# Substitutions in a minibinder against a BolA family protein

Target, a BolA family protein: MNLAAAIHQRLAALAPESIELLDESGQHVGHAGAASGGSHFSLVIVSAQFAGLGTLARHRKVYELLGPLMQHDIHALAIRALTPDEL

Starting minibinder, 86 residues: ESLEDVHNEIAFYKEKNGNVRFVVRLKDGGKLVFEFEKKNGEVVPNPETFKKAYRTYKKLFEEYEDEMKELIEALKETAEFFMKNQ

Folding the sequences together gives this model.
Amino acid sequence: MNLAAAIHQRLAALAPESIELLDESGQHVGHAGAASGGSHFSLVIVSAQFAGLGTLARHRKVYELLGPLMQHDIHALAIRALTPDEL
Amino acid sequence: ESLEDVHNEIAFYKEKNGNVRFVVRLKDGGKLVFEFEKKNGEVVPNPETFKKAYRTYKKLFEEYEDEMKELIEALKETAEFFMKNQ
Repeated sequence: MNLAAAIHQRLAALAPESIELLDESGQHVGHAGAASGGSHFSLVIVSAQFAGLGTLARHRKVYELLGPLMQHDIHALAIRALTPDEL
Repeated sequence: ESLEDVHNEIAFYKEKNGNVRFVVRLKDGGKLVFEFEKKNGEVVPNPETFKKAYRTYKKLFEEYEDEMKELIEALKETAEFFMKNQ
């Protein structure tokens, strides 16, 4: 299972109405000194479970679900965590 | 009216030196950068990034003082989670 699929699988616990996950590892062309490959992702996730939570609490839910992926596989993650009403 | 009205994205980065950096994107296009480092087993703010953030966004810190404190404490807890066993 690739990393993007693993991220989707773990985020299923939020019952999201949508997930948009972009692999941005190649977006910074000419980044000298980036010797080790790492995964850079941009995530937009829409879930009613974020209702009543501020931006920070939403991010913490995502980090907790990703757990070991955040520690071992993901090097950068930008998150937009939205409720359906915020679209 | 609240800090939630002025920011909409937090990006997390692992630095090569083991530090954890958070970039909080403001709706007007600005960025707050908070980096944490580990000293003697304790996760502590990197003073240079915190001083720069305060200087650059002084009015934001003054207007949303309590909410900024809560944000910073929560970012520290998140950094502690990611730095605890590695």

The site combined an exposed strand edge with a neighbouring helical face. The binder's first strand paired with that edge through backbone hydrogen bonds to target His75, Leu77 and Ile79. Its third helix lay across target Leu56, Arg60, Tyr63 and Met70, while a loop near its N-terminus met target Thr55.

Nothing was measured at the bench; all structures and effects on binding were computed. Each round was compared with the baseline, the best design up to that point.

## Round 1: K16M and Q86T

Binder Lys16 and Gln86 both sat in loops, and neither had a steady contact with the target. Predicted binding was essentially unchanged by the substitutions. Met16 only grazed target Gly33 and Thr86 found no lasting partner, so there was probably little to gain. The starting design remained the baseline.

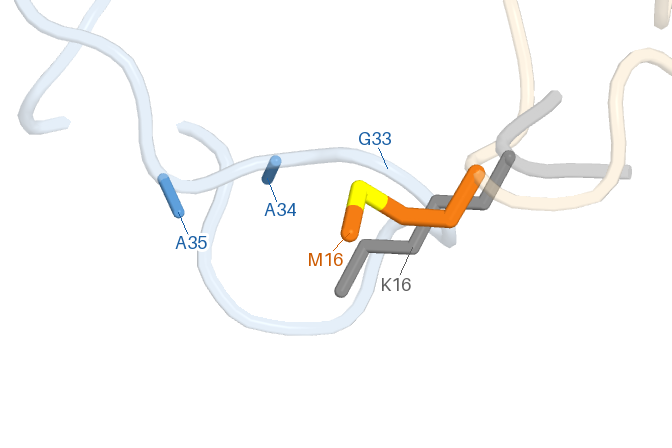
K16M beside target Gly33, Ala34 and Ala35, with the old side chain in gray, the new one in orange and target residues in blue. Throughout, dashed lines are the polar contacts of just the one model drawn; some don't hold up in repeat predictions, and the text doesn't count them.

## Round 2: E9Y and F22R

Glu9, in the binder's first strand, rested against target Arg80, and Phe22, in its second, brushed target Tyr63. The variant performed about as well as the baseline in silico and was not kept. Tyr9 spread over target Ala78, Ile79 and Arg80, and Arg22 hydrogen-bonded to Tyr63, yet these added contacts brought no net benefit.

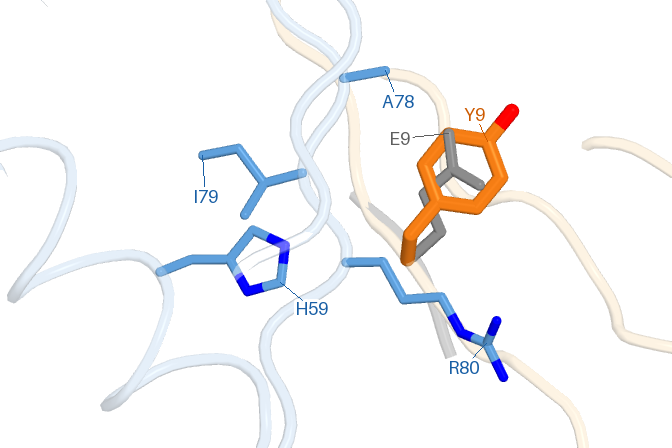
E9Y with target His59, Ala78, Ile79 and Arg80.

## Round 3: E77M

On the binder's third helix, Glu77 formed a salt bridge with target Arg60. With methionine there, the modelled interaction held about level, and the baseline stayed. Met77 hardly reached Arg60. The salt bridge was apparently worth little, as is common when water competes for both charges.

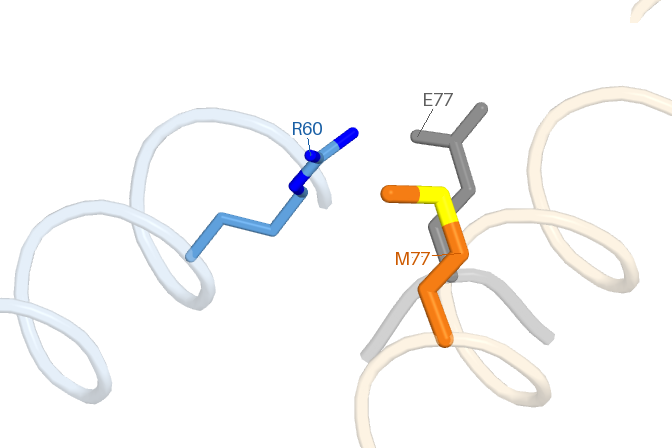
E77M next to target Arg60.

## Round 4: F12L and E15M

Both substitutions fell in the binder's first strand. Phe12 lay against target Tyr63 and Met70 and paired its backbone with Leu77, whereas Glu15 had no stable partner. Predicted binding was greatly improved, and the pair entered the baseline.

Leu12 kept the contacts of the phenylalanine, while Met15 settled onto target Gly33 and Ala34. Binder Lys14 gained a backbone hydrogen bond with target Ala35, and binder Tyr13 and Glu9 picked up target His31 and Ala78, respectively. A flexible, nonpolar side chain at position 15 may have helped engage the target's glycine- and alanine-rich loop, although this round did not separate the substitutions.

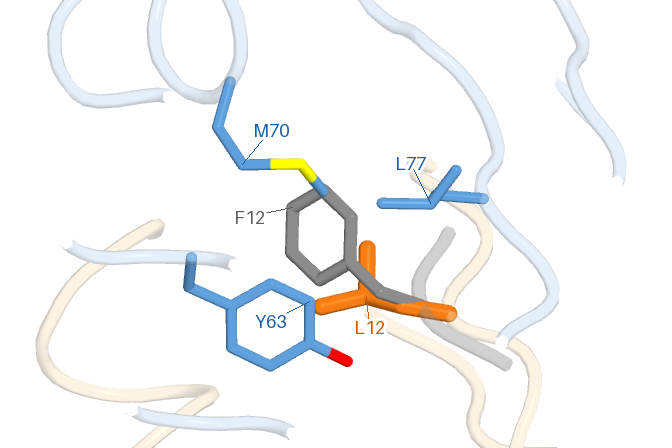
F12L with target Tyr63, Met70 and Leu77.

## Round 5: A74F

Ala74, on the binder's third helix, touched only target Leu56. The phenylalanine variant outperformed the baseline in silico and replaced it. Its ring reached across target Leu56, His59, Arg60 and Tyr63, probably filling space that a methyl group left empty. Binder Glu70 also met Leu56, though some contacts lapsed, including that of binder Leu12 with Tyr63.

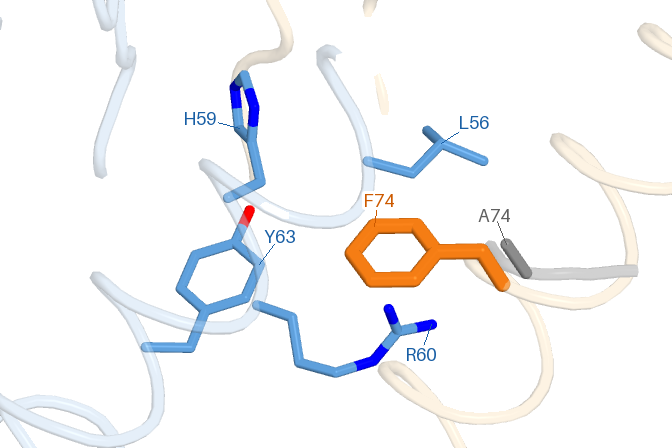
A74F with target Leu56, His59, Arg60 and Tyr63.

## Round 6: N8E

At the start of the binder's first strand, Asn8 made only glancing contact with target Ile79 and Arg80. Glutamate left predicted binding about the same and was not carried forward. Glu8 was just as peripheral and formed no salt bridge with Arg80, so a nearby opposite charge was apparently not enough.

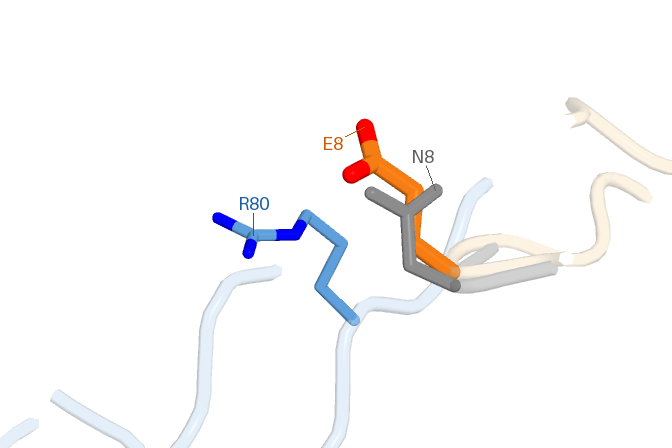
N8E near target Arg80.

## Round 7: K14M and F82Y

The side chain of binder Lys14 hydrogen-bonded to the backbone of target Met70, Gln71 and Ile74. Binder Phe82, on the third helix, leaned on Met70 and Gln71. The modelled interaction became much weaker with these substitutions, and both were dropped.

Met14 retained the backbone pairing with target His75 but lost the side-chain hydrogen bonds, while Tyr82 kept its predecessor's partners. The likelier cause was the missing ammonium group, which suits a cluster of carbonyl oxygens, but a cost from Tyr82 could not be excluded.

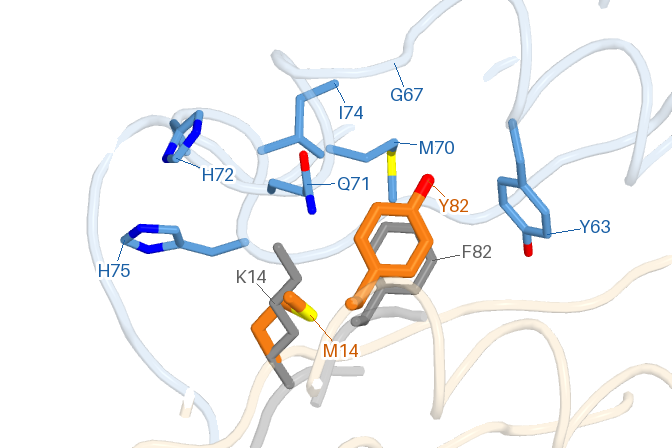
K14M and F82Y with target residues including Met70, Gln71, Ile74 and His75.

## Round 8: L12F

Binder Leu12, which touched target Met70 and paired with Leu77, was returned to phenylalanine. This was predicted to impair binding, so leucine stayed. The ring made broader contact, with target Tyr63, Met70, Ala76 and Leu77, but binder Phe82 lost target Gln71. Crowding between Phe12 and Phe82 around Met70 was one possibility; the contacts alone did not explain the result.

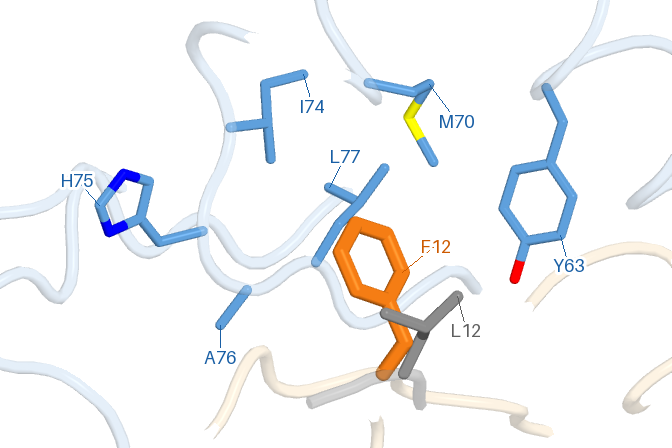
L12F with target Tyr63, Met70, Ala76 and Leu77.

## Round 9: E9A and L12I

Binder Glu9 lay along target Ala78 and Arg80, and binder Leu12 against target Met70. The variant underperformed in silico by a wide margin and was set aside. Ala9 kept only faint contacts, whereas Ile12 touched Met70 and Leu77 and preserved the strand pairing. Lost packing at position 9, the beta-branched shape at position 12, or both could have been responsible.

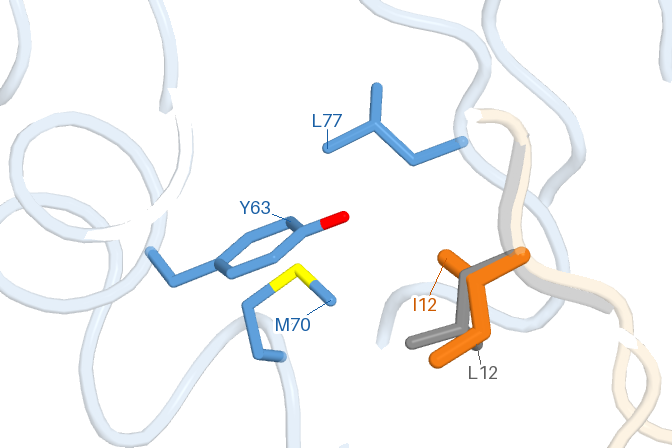
L12I with target Tyr63, Met70 and Leu77.

## Round 10: E9L

Here binder Glu9, the neighbour of target Ala78 and Arg80, was changed alone. Predicted binding was sharply reduced, and the baseline kept its glutamate. Leu9 still met Arg80 but no longer Ala78. Charge need not have been the whole reason, since tyrosine had been tolerated alongside F22R in round 2. A longer side chain with a polar tip may suit this spot beside arginine.

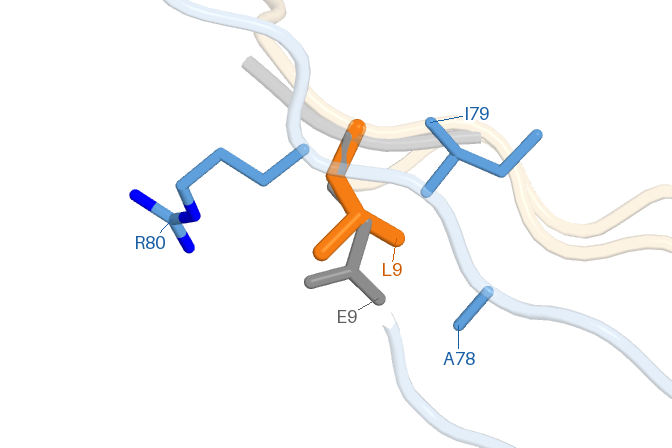
E9L with target Ala78, Ile79 and Arg80.

## Round 11: I10L and E70L

Binder Ile10 sat against target His59 and paired with Ile79, while Glu70, on the binder's third helix, contacted target Leu56. Together the substitutions weakened the modelled interaction, and neither was retained. Leu10 kept the packing and pairing but lost a hydrogen bond from its backbone to His59, and Leu70 scarcely touched Leu56. Either loss might have mattered, as might leucine's lower preference for strands.

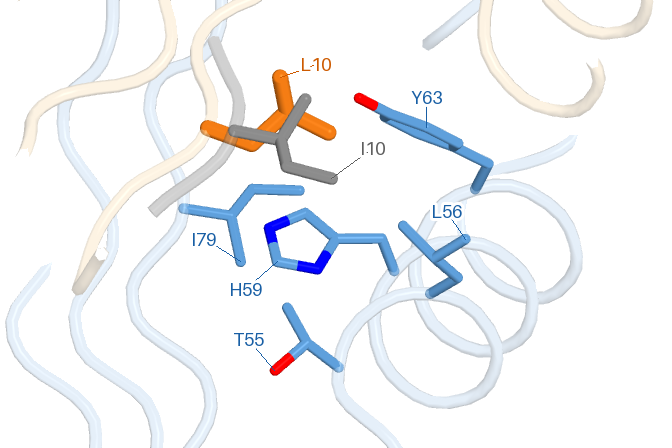
I10L with target Thr55, Leu56, His59, Tyr63 and Ile79.

## Round 12: A11G and F74I

Binder Ala11 faced target Ala78, and binder Phe74 spanned target Leu56, His59, Arg60 and Tyr63. The pair was predicted to impair binding severely, leaving the baseline in place. Ile74 held Leu56 and Arg60 but lost His59 and Tyr63, and Gly11 barely met the target strand. Both substitutions removed packing, and glycine may also have loosened the binder's strand.

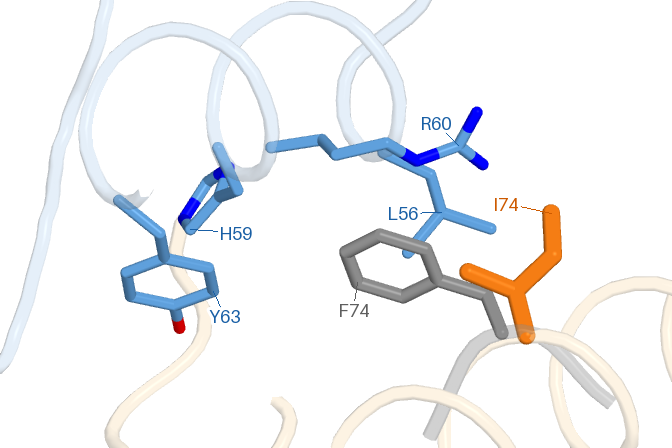
F74I with target Leu56, His59, Arg60 and Tyr63.

## Round 13: F74M and F81Q

Binder Phe74, covering the same helical patch, was replaced along with Phe81, which rested on target Gln71. This variant underperformed the baseline in silico and was discarded. Like isoleucine, Met74 reached only target Leu56 and Arg60, and Gln81 merely skimmed Gln71. That again suggested a need for the ring at position 74, though neither replacement was tested alone.

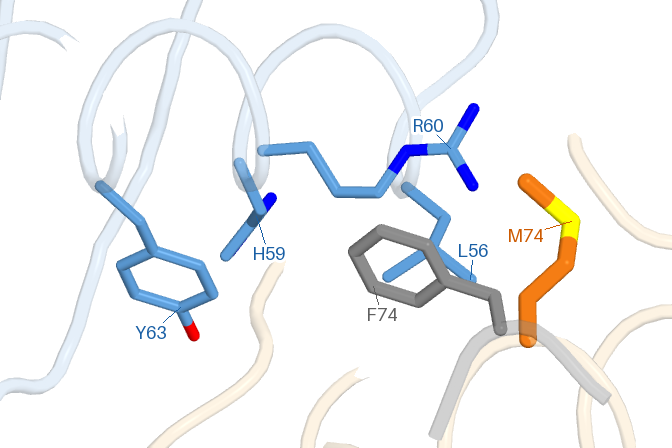
F74M with target Leu56, His59, Arg60 and Tyr63.

## Round 14: K14L and T78Q

Binder Lys14 donated hydrogen bonds to the target backbone at Met70, Gln71 and Ile74, and Thr78, on the binder's third helix, touched target Tyr63. Predicted binding was greatly reduced, so the baseline stood. Gln78 still met Tyr63. Leu14 made backbone bonds with target Ala35 and His75, but its side chain could donate none. As in round 7, losing the lysine's amine was the probable, though unisolated, cause.

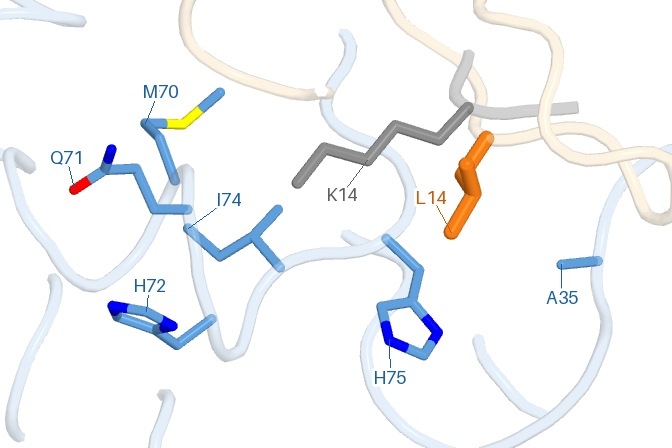
K14L with target Ala35, Met70, Gln71, His72, Ile74 and His75.

## Round 15: L12F and F82I

Binder Leu12 and Phe82 both bore on target Met70, with Phe82 also touching Gln71. The modelled interaction got stronger, and this variant became the baseline.

Phe12 contacted target Tyr63, Met70, Ala76 and Leu77, just as in round 8, while Ile82 touched only Met70 and binder Phe81 gained target Gly67. Since L12F alone had been unfavorable on the same baseline, F82I made the difference. The smaller residue may have left room for the ring, or it may have been beneficial in itself.

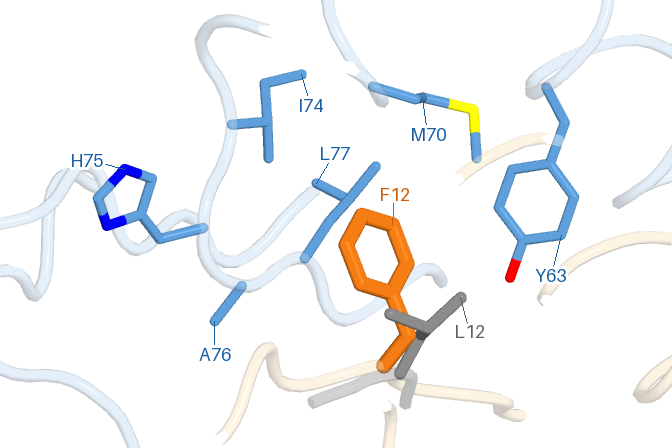
L12F amid target Tyr63, Met70, Ile74, His75, Ala76 and Leu77.

## Round 16: H7I

His7, in the loop before the binder's first strand, lay against target Thr55. Isoleucine was predicted to improve binding and was kept. Ile7 had the same partner, but the surrounding bonds shifted. Binder Asn8 gained a hydrogen bond to target Arg80, and binder Glu4 reached Leu56 and traded a side-chain bond to Thr55 for a backbone one. Binder Ile10 lost its Thr55 contact and its bond to target His59. The benefit may have come from reseating this end of the binder.

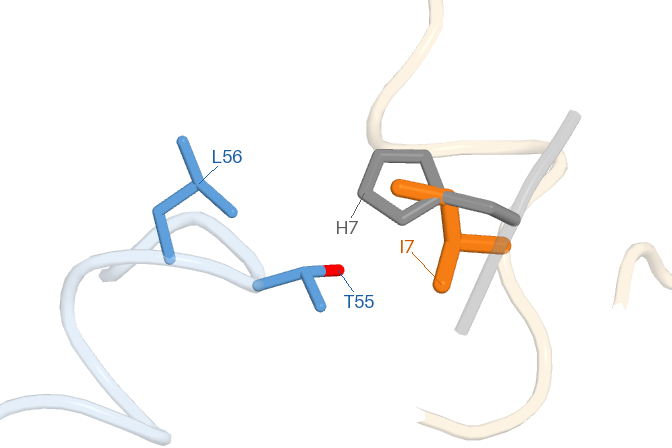
H7I beside target Thr55 and Leu56.

## The final design

The best design came from round 16 and far outperformed the start in silico. It carried H7I, E15M, A74F and F82I, with position 12 back at phenylalanine.

Final sequence: ESLEDVINEIAFYKMKNGNVRFVVRLKDGGKLVFEFEKKNGEVVPNPETFKKAYRTYKKLFEEYEDEMKELIEFLKETAEFIMKNQ

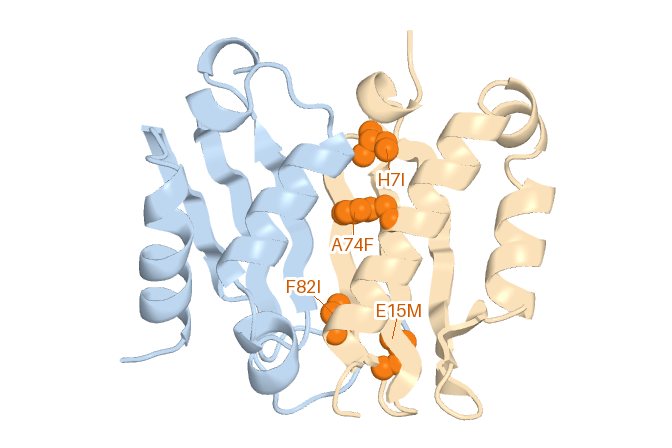
The whole final complex, with the target in pale blue, the binder in pale orange and side chains that differ from the start as orange spheres.

## What this target wants from a binder

The predictions favored a binder strand paired along target His75 to Ile79, with a helix covering the adjacent helical face. On that strand they preferred Glu9 beside target Arg80, Lys14 donating hydrogen bonds to the target backbone, and Ile7 just upstream against Thr55. Ile10, Ala11 and a nonpolar Met15 against target Gly33 and Ala34 were also favored, although their support, like that for Lys14, came from paired substitutions.

On the binder's helix, the predictions favored an aromatic Phe74 reaching target His59 and Tyr63, whereas the Glu77 salt bridge appeared dispensable. Binder positions 12 and 82 were best chosen together around target Met70, with phenylalanine and isoleucine the best combination tried.

The changes to avoid, as modelled, were aliphatic residues at binder position 9, nonpolar ones at 14, loss of the ring at 74, and phenylalanine at both 12 and 82. Extra contacts alone did not guarantee better predicted binding.